A helical minibinder against a family 20 carbohydrate-binding module

A tyrosine in a loop was the most distinctive residue of this site, with side chains from two binder helices gathered around its ring. It belonged to the target, a carbohydrate-binding module family 20 domain-containing protein from an unclassified Nocardiopsis. Nothing was measured in a laboratory: every structure and outcome was a computed prediction.

The target sequence was: MTWGSSDDGGSTCTTVATEFNVQAETHYGQEVYVVGSIPELGSWDPASGLRLSTNETSYPWWGGSTGLPVGTEFEYKYVKIDGSGNVVWQEGDNRVATAEDSGGDCTQAFTDHWS

The starting minibinder, 65 residues long, was: MSKEELKEYIRDVIAELIENGEEEEAIRVADEFVEENKDDPDIKDFVHGVMHRELDEYRERRRRS

The tyrosine, target Y28, lay against I27 and A30 of the binder's second helix and H48, M51 and H52 of its third. The third helix also reached the rest of the site, which consisted mostly of loops. Binder F46, V50 and R53 surrounded target E56, while binder D56 and E60 formed salt bridges with target R51. Each variant was made from the best design so far, and all edits refer to binder positions.

The G49N variant was set against the starting design, and its predicted binding was far inferior. Binder G49, in the third helix, had been in glancing contact with target N55, E56 and Y59. With asparagine there, the binder could not be placed reliably on the target. Glycine has no side chain, so it probably allowed a close approach that asparagine obstructed. The edit was dropped.

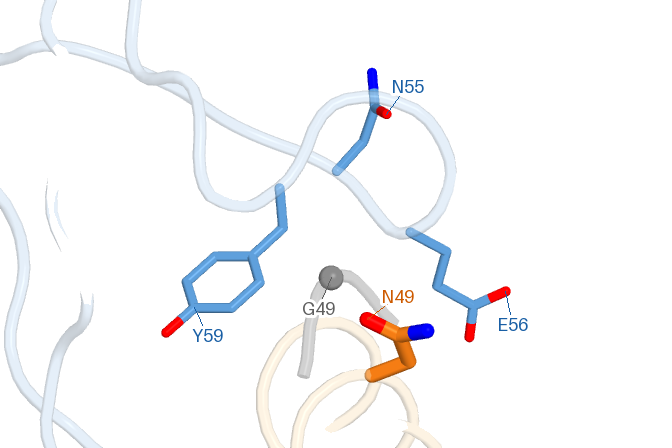
The G49N edit beside target N55, E56 and Y59, with the old side chain in gray, the new one in orange and the target's residues in blue. Here and below, any dashes link polar atoms that lie close in one sampled model; only those that persist from model to model count as bonds in the text.

For R59F, the predicted verdict was an impaired binder. Binder R59, late in the third helix, had rested on target G29 and hydrogen-bonded to its backbone. Phenylalanine, whose ring cannot donate such a bond, only grazed target E31. Giving up the loop contact with so little in return may explain the decline, and arginine stayed.

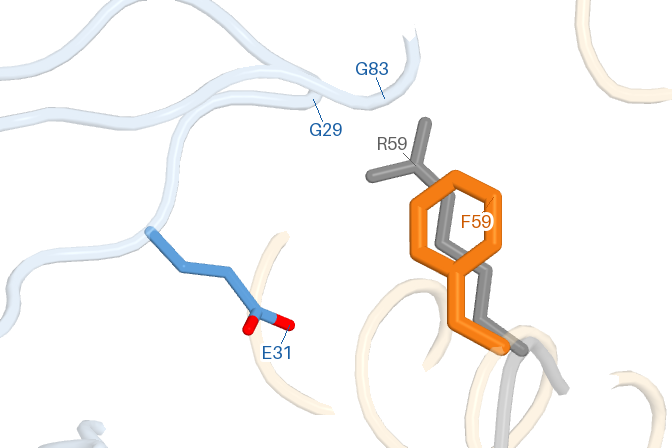
The R59F edit, with target G29, E31 and G83.

As a variant of the starting design, D56K was predicted to bind about equally well. Binder D56, in the third helix, had paired with target R51 while lying near the like-charged target E31. Lysine made only faint contact with target R51 and S53. Elsewhere, binder K44 gained a salt bridge to target E25, though binder D45 also came near that acid. Gains and losses may have cancelled, and the edit was not kept.

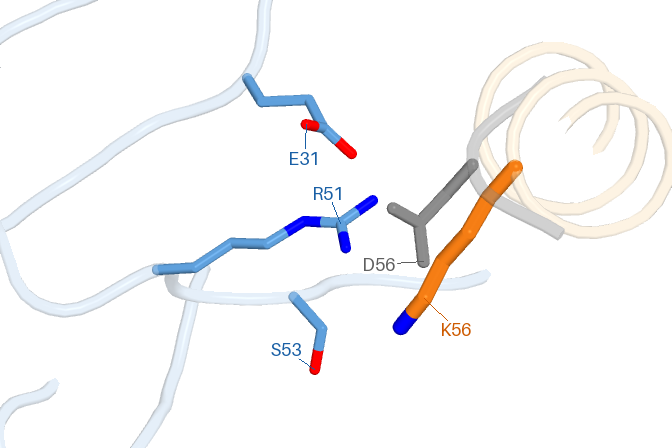
The D56K edit, with target E31, R51 and S53.

When R11V was compared with the starting design, its computed binding was far poorer. Binder R11, in the first helix, had only brushed target E56, and valine made no lasting contact. So light a contact hardly explains the size of the loss. The arginine may have attracted the acidic target from a distance or supported the binder's own fold, and it was retained.

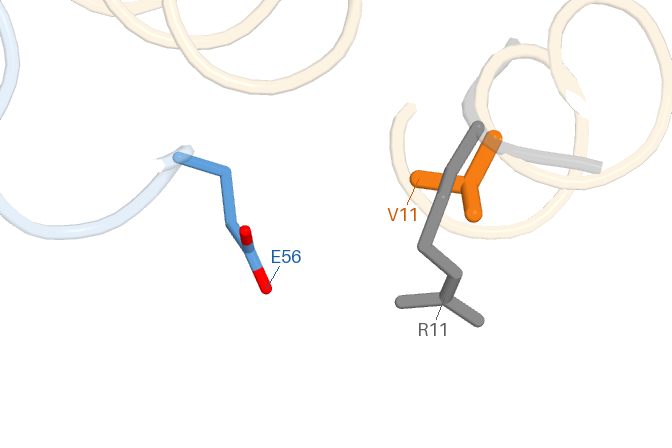
The R11V edit, with target E56.

The prediction for V34L was impaired binding. At this position in the second helix, valine and leucine both sat at the very edge of target Y28, so the contacts offered no explanation. Leucine may have fitted less comfortably among the binder's own side chains. The edit was discarded.

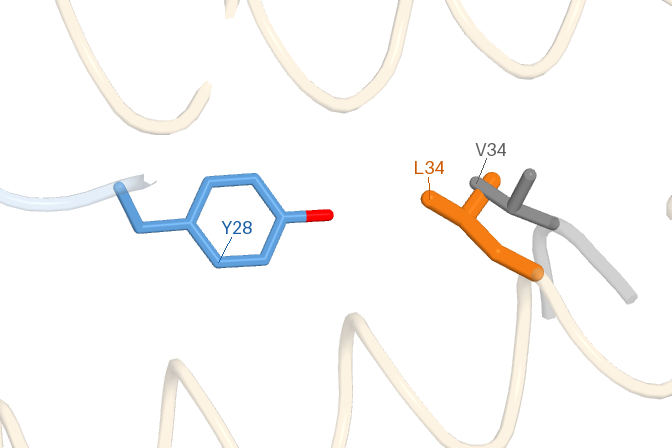
The V34L edit, with target Y28.

V50R was predicted to be a much weaker binder than the starting design. Binder V50, in the third helix, had leaned on target E56. Arginine kept that contact and added a salt bridge, but binder R59 lost its hydrogen bond to the backbone of target G29. Accommodating a long side chain here may have shifted the helix at a cost that the new charge pair could not repay. Valine remained.

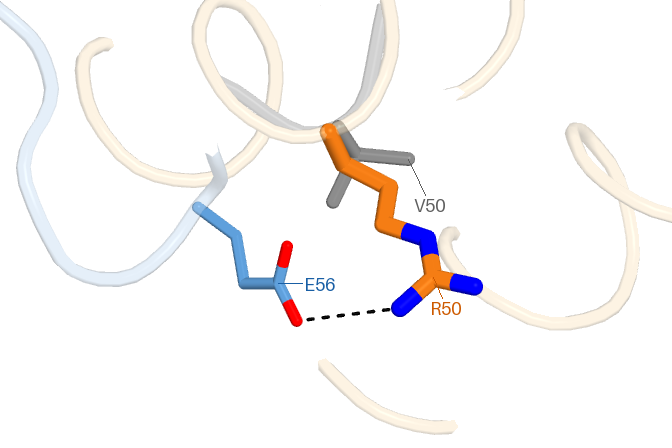
The V50R edit, with target E56.

The R11H+E60K+R63S variant was weighed against the still unchanged starting design, and its modelled binding was inferior. Binder R11 had skimmed target E56. Near the end of the third helix, binder E60 had formed a salt bridge with target R51, and binder R63 had placed a like charge near it. None of the replacements held a steady target contact. The lost attractions plausibly outweighed any relief from repulsion, although no single edit could be blamed. All three were dropped.

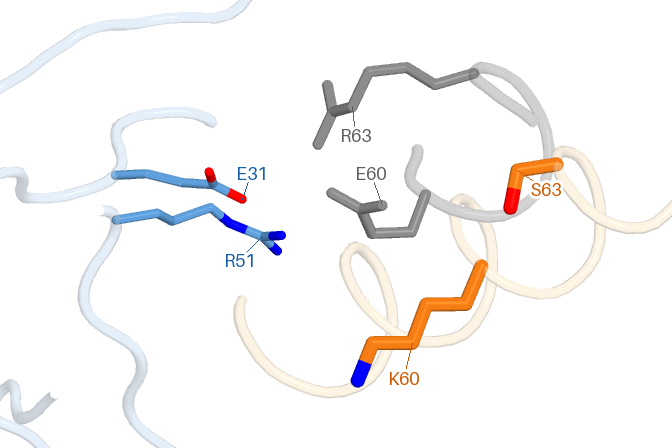
The E60K+R63S edits, with target E31 and R51.

For I27E, the computed verdict was an improved binder. Isoleucine in the second helix had lain against target Y28, and glutamate did the same, so the contacts did not reveal the source of the gain. Glutamate can lay its methylene groups on a ring while leaving its charge in water, which may have suited this position. The variant became the best design so far.

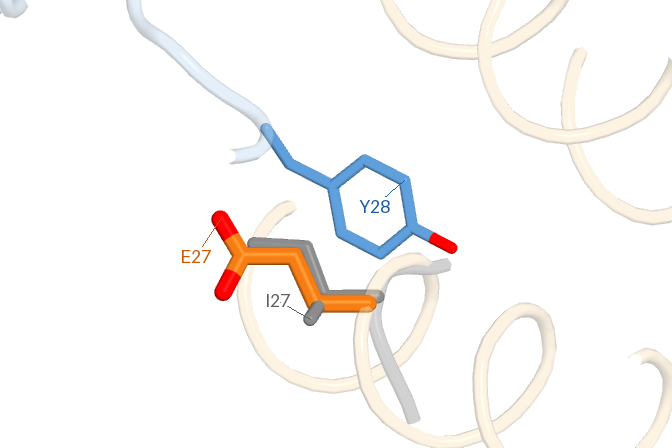
The I27E edit, with target Y28.

Added to that design, D56Q gave a binder predicted to be stronger. The aspartate's salt bridge with target R51 disappeared, but so did its like-charge encounter with target E31. Glutamine hydrogen-bonded to target E31 and to the backbone of target L52, and nestled against target S53. Binder H52 also settled onto target T26. A neutral amide that both donates and accepts hydrogen bonds seemed well matched to this patch of mixed charge. D56Q was carried forward with I27E.

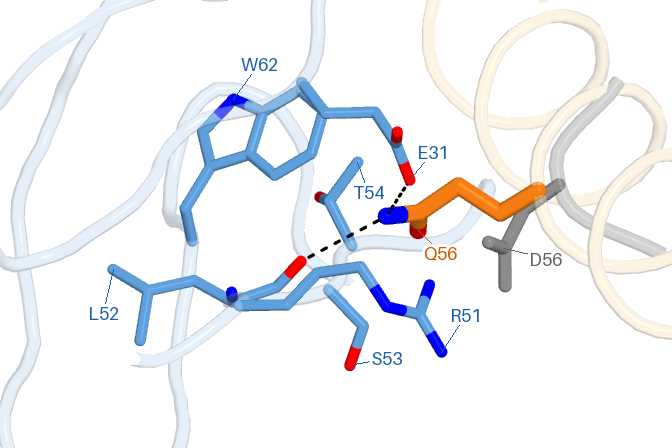
The D56Q edit, with target E31, R51, L52, S53, T54 and W62.

The H48Y variant was set against this new best design, and its predicted binding was essentially indistinguishable. Binder H48, in the third helix, had contacted target Y28 and Y59, and tyrosine kept both partners while binder L55 came to rest on target Y28. Either flat ring apparently served against the two target tyrosines. Histidine was left in place.

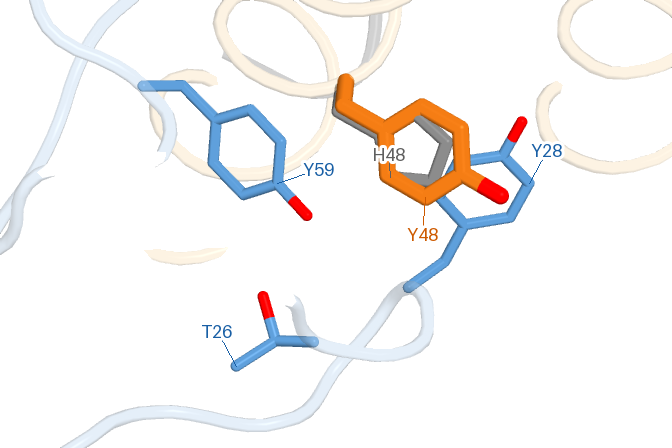
The H48Y edit, with target T26, Y28 and Y59.

For D45N+H48Y+R53N, all in the third helix, the predicted verdict was an impaired binder. Binder positions 45 and 48 kept their aromatic partners. Binder N53 still touched target N55 but lacked the arginine's salt bridge to target E56, and binder R59 no longer lay against target G29. Since H48Y alone had been neutral, the missing salt bridge was a reasonable suspect, though D45N was not cleared. The edits were set aside.

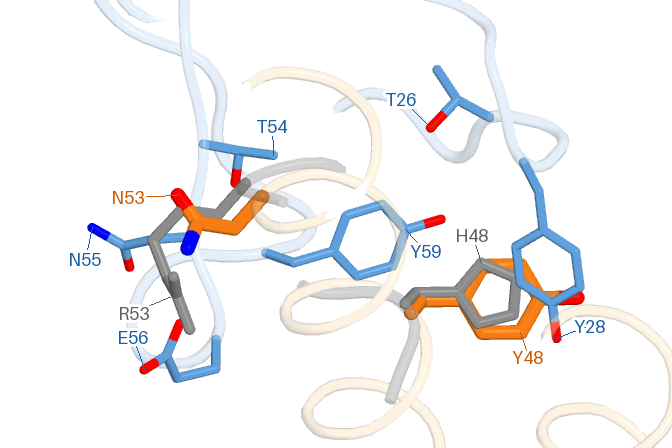
The H48Y+R53N edits, with target T26, Y28, T54, N55, E56 and Y59.

As a variant of the best design so far, H52A+Q56R+R59M was predicted to bind more strongly, despite giving up a good deal along the third helix. Binder H52 had hydrogen-bonded to target T26 and the backbone of target Q30, and had touched target Y28, T54, Y59 and W62. Alanine kept only the tryptophan contact. Binder M59 lost the arginine's hold on target G29 and found no stable partner.

In exchange, binder R56 formed a salt bridge with target E31 and a hydrogen bond with target S53, and it preserved the bond to the backbone of target L52, although it lay against the like-charged target R51. Binder D31 met target Y28, and binder K44 paired with target E25, with binder D45 close by. The smaller residue at position 52 may have let the helix reseat around the arginine's polar network, but the edits were not tested separately. All three were carried forward.

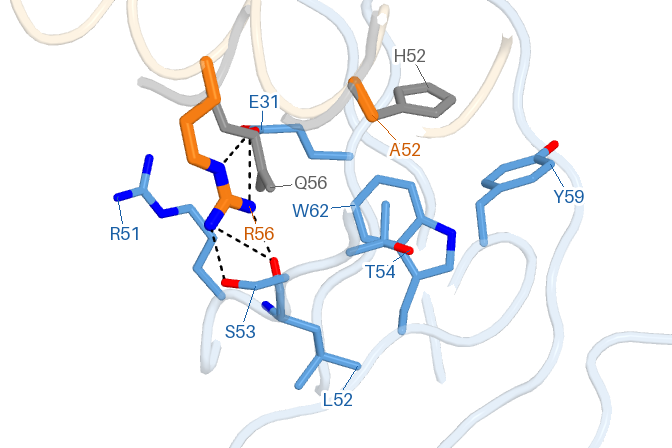
The H52A+Q56R edits, with target E31, R51, L52, S53, T54, Y59 and W62.

When L55R was compared with the updated design, its computed binding was about the same. Binder L55, in the third helix, had lain on target Y28, whereas arginine lay on target G29. Binder H48 gained a hydrogen bond to the backbone of target T26, while binder D31 stopped packing against target Y28. This looked like an even trade along one loop, and it was not adopted.

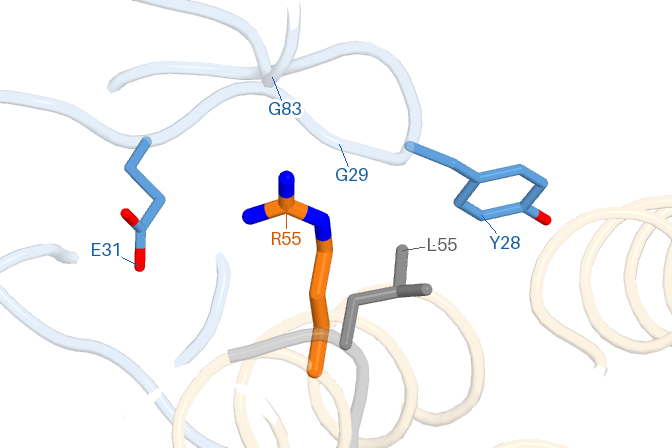
The L55R edit, with target Y28, G29, E31 and G83.

The prediction for F46Y was an equivalent binder. Both rings rested against target E56 from the third helix, and the added hydroxyl found no new partner on the target, which probably explains the lack of effect. Phenylalanine stayed.

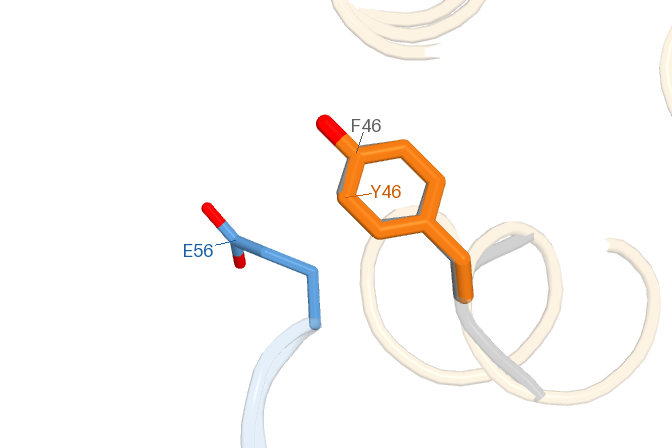
The F46Y edit, with target E56.

V34E+D45I+R56K was predicted to be a far weaker binder than the best design so far. Binder E34, in the second helix, gained a hydrogen bond to target Y28, but binder D31 lost both its hydrogen bond and its packing there. In the third helix, binder I45 still touched target Y59 and removed a like charge near target E25, yet binder K44 lost its salt bridge to that residue. Binder K56 lay against target R51 and S53 without any of the arginine's salt bridging or hydrogen bonding. Lysine's single amino group probably could not replace the broad guanidinium group, though the other edits may have shared in the loss. None was kept.

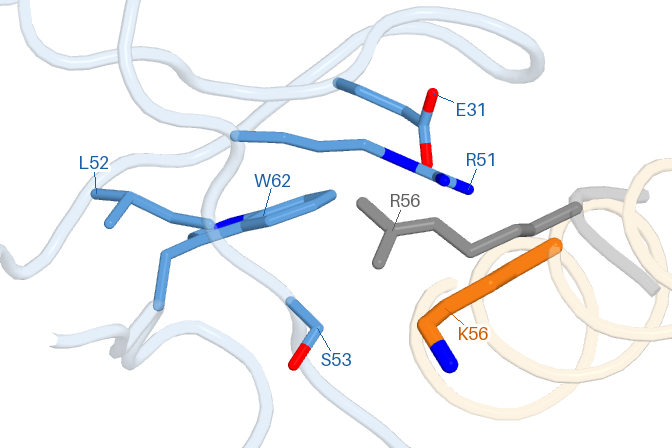
The R56K edit, with target E31, R51, L52, S53 and W62.

The E27T+K44R+E60Y variant was set against the best design so far, and its modelled binding was inferior. Binder T27 still met target Y28, although its second-helix neighbour D31 no longer packed there. Toward opposite ends of the third helix, binder R44 only brushed target E25 and binder Y60 only brushed target R51, where both original residues had formed salt bridges. Losing those pairs was a plausible cause, but the effect could not be separated from that of E27T. The variant was dropped.

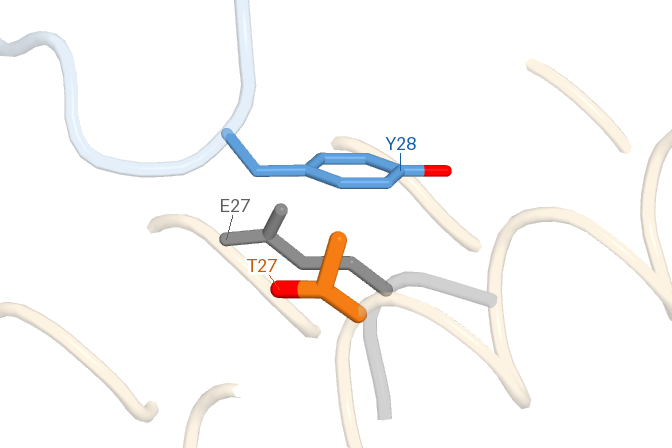
The E27T edit, with target Y28.

The best design overall carried I27E+H52A+D56R+R59M relative to the start. It was predicted to bind far better than the starting design, and its interface was modelled with confidence.

Its sequence was: MSKEELKEYIRDVIAELIENGEEEEAERVADEFVEENKDDPDIKDFVHGVMARELREYMERRRRS

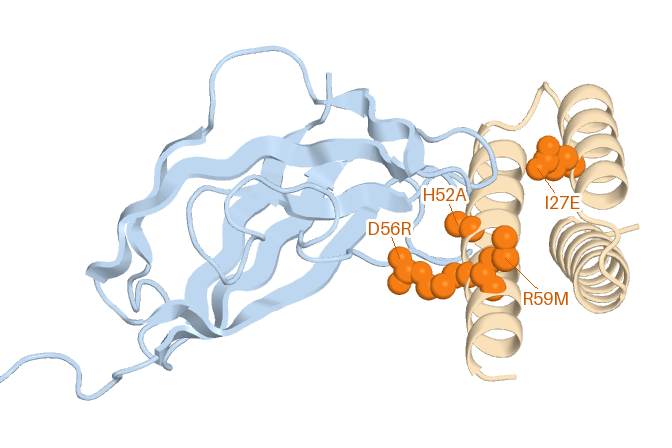
The whole final complex, with the target in pale blue, the binder in pale orange and the side chains changed by I27E+H52A+D56R+R59M as orange spheres.

For this target, the predictions favored a binder that surrounded target Y28, here with E27, A30, D31, H48, M51 and L55. Glutamate was preferred to isoleucine at binder position 27, while histidine or tyrosine served at 48. Binder position 56 did best with a long hydrogen-bond donor that reached target E31 and the backbone of target L52: glutamine helped alone, and arginine did so in company with alanine at 52 and methionine at 59. Around target E56, the favored binder residues were an aromatic ring at 46, valine at 50 and arginine at 53. Binder K44 and E60 supplied opposite charges for target E25 and R51.

The predictions argued against asparagine in place of binder G49, arginine in place of V50 and leucine in place of V34, and for keeping binder R11 despite its slight contact. Lysine at binder position 56 brought no benefit, and combinations that gave up salt bridges without forming new ones fared worse. Overall, they favored small side chains where the third helix passed close to the target and well-matched polar ones on either side.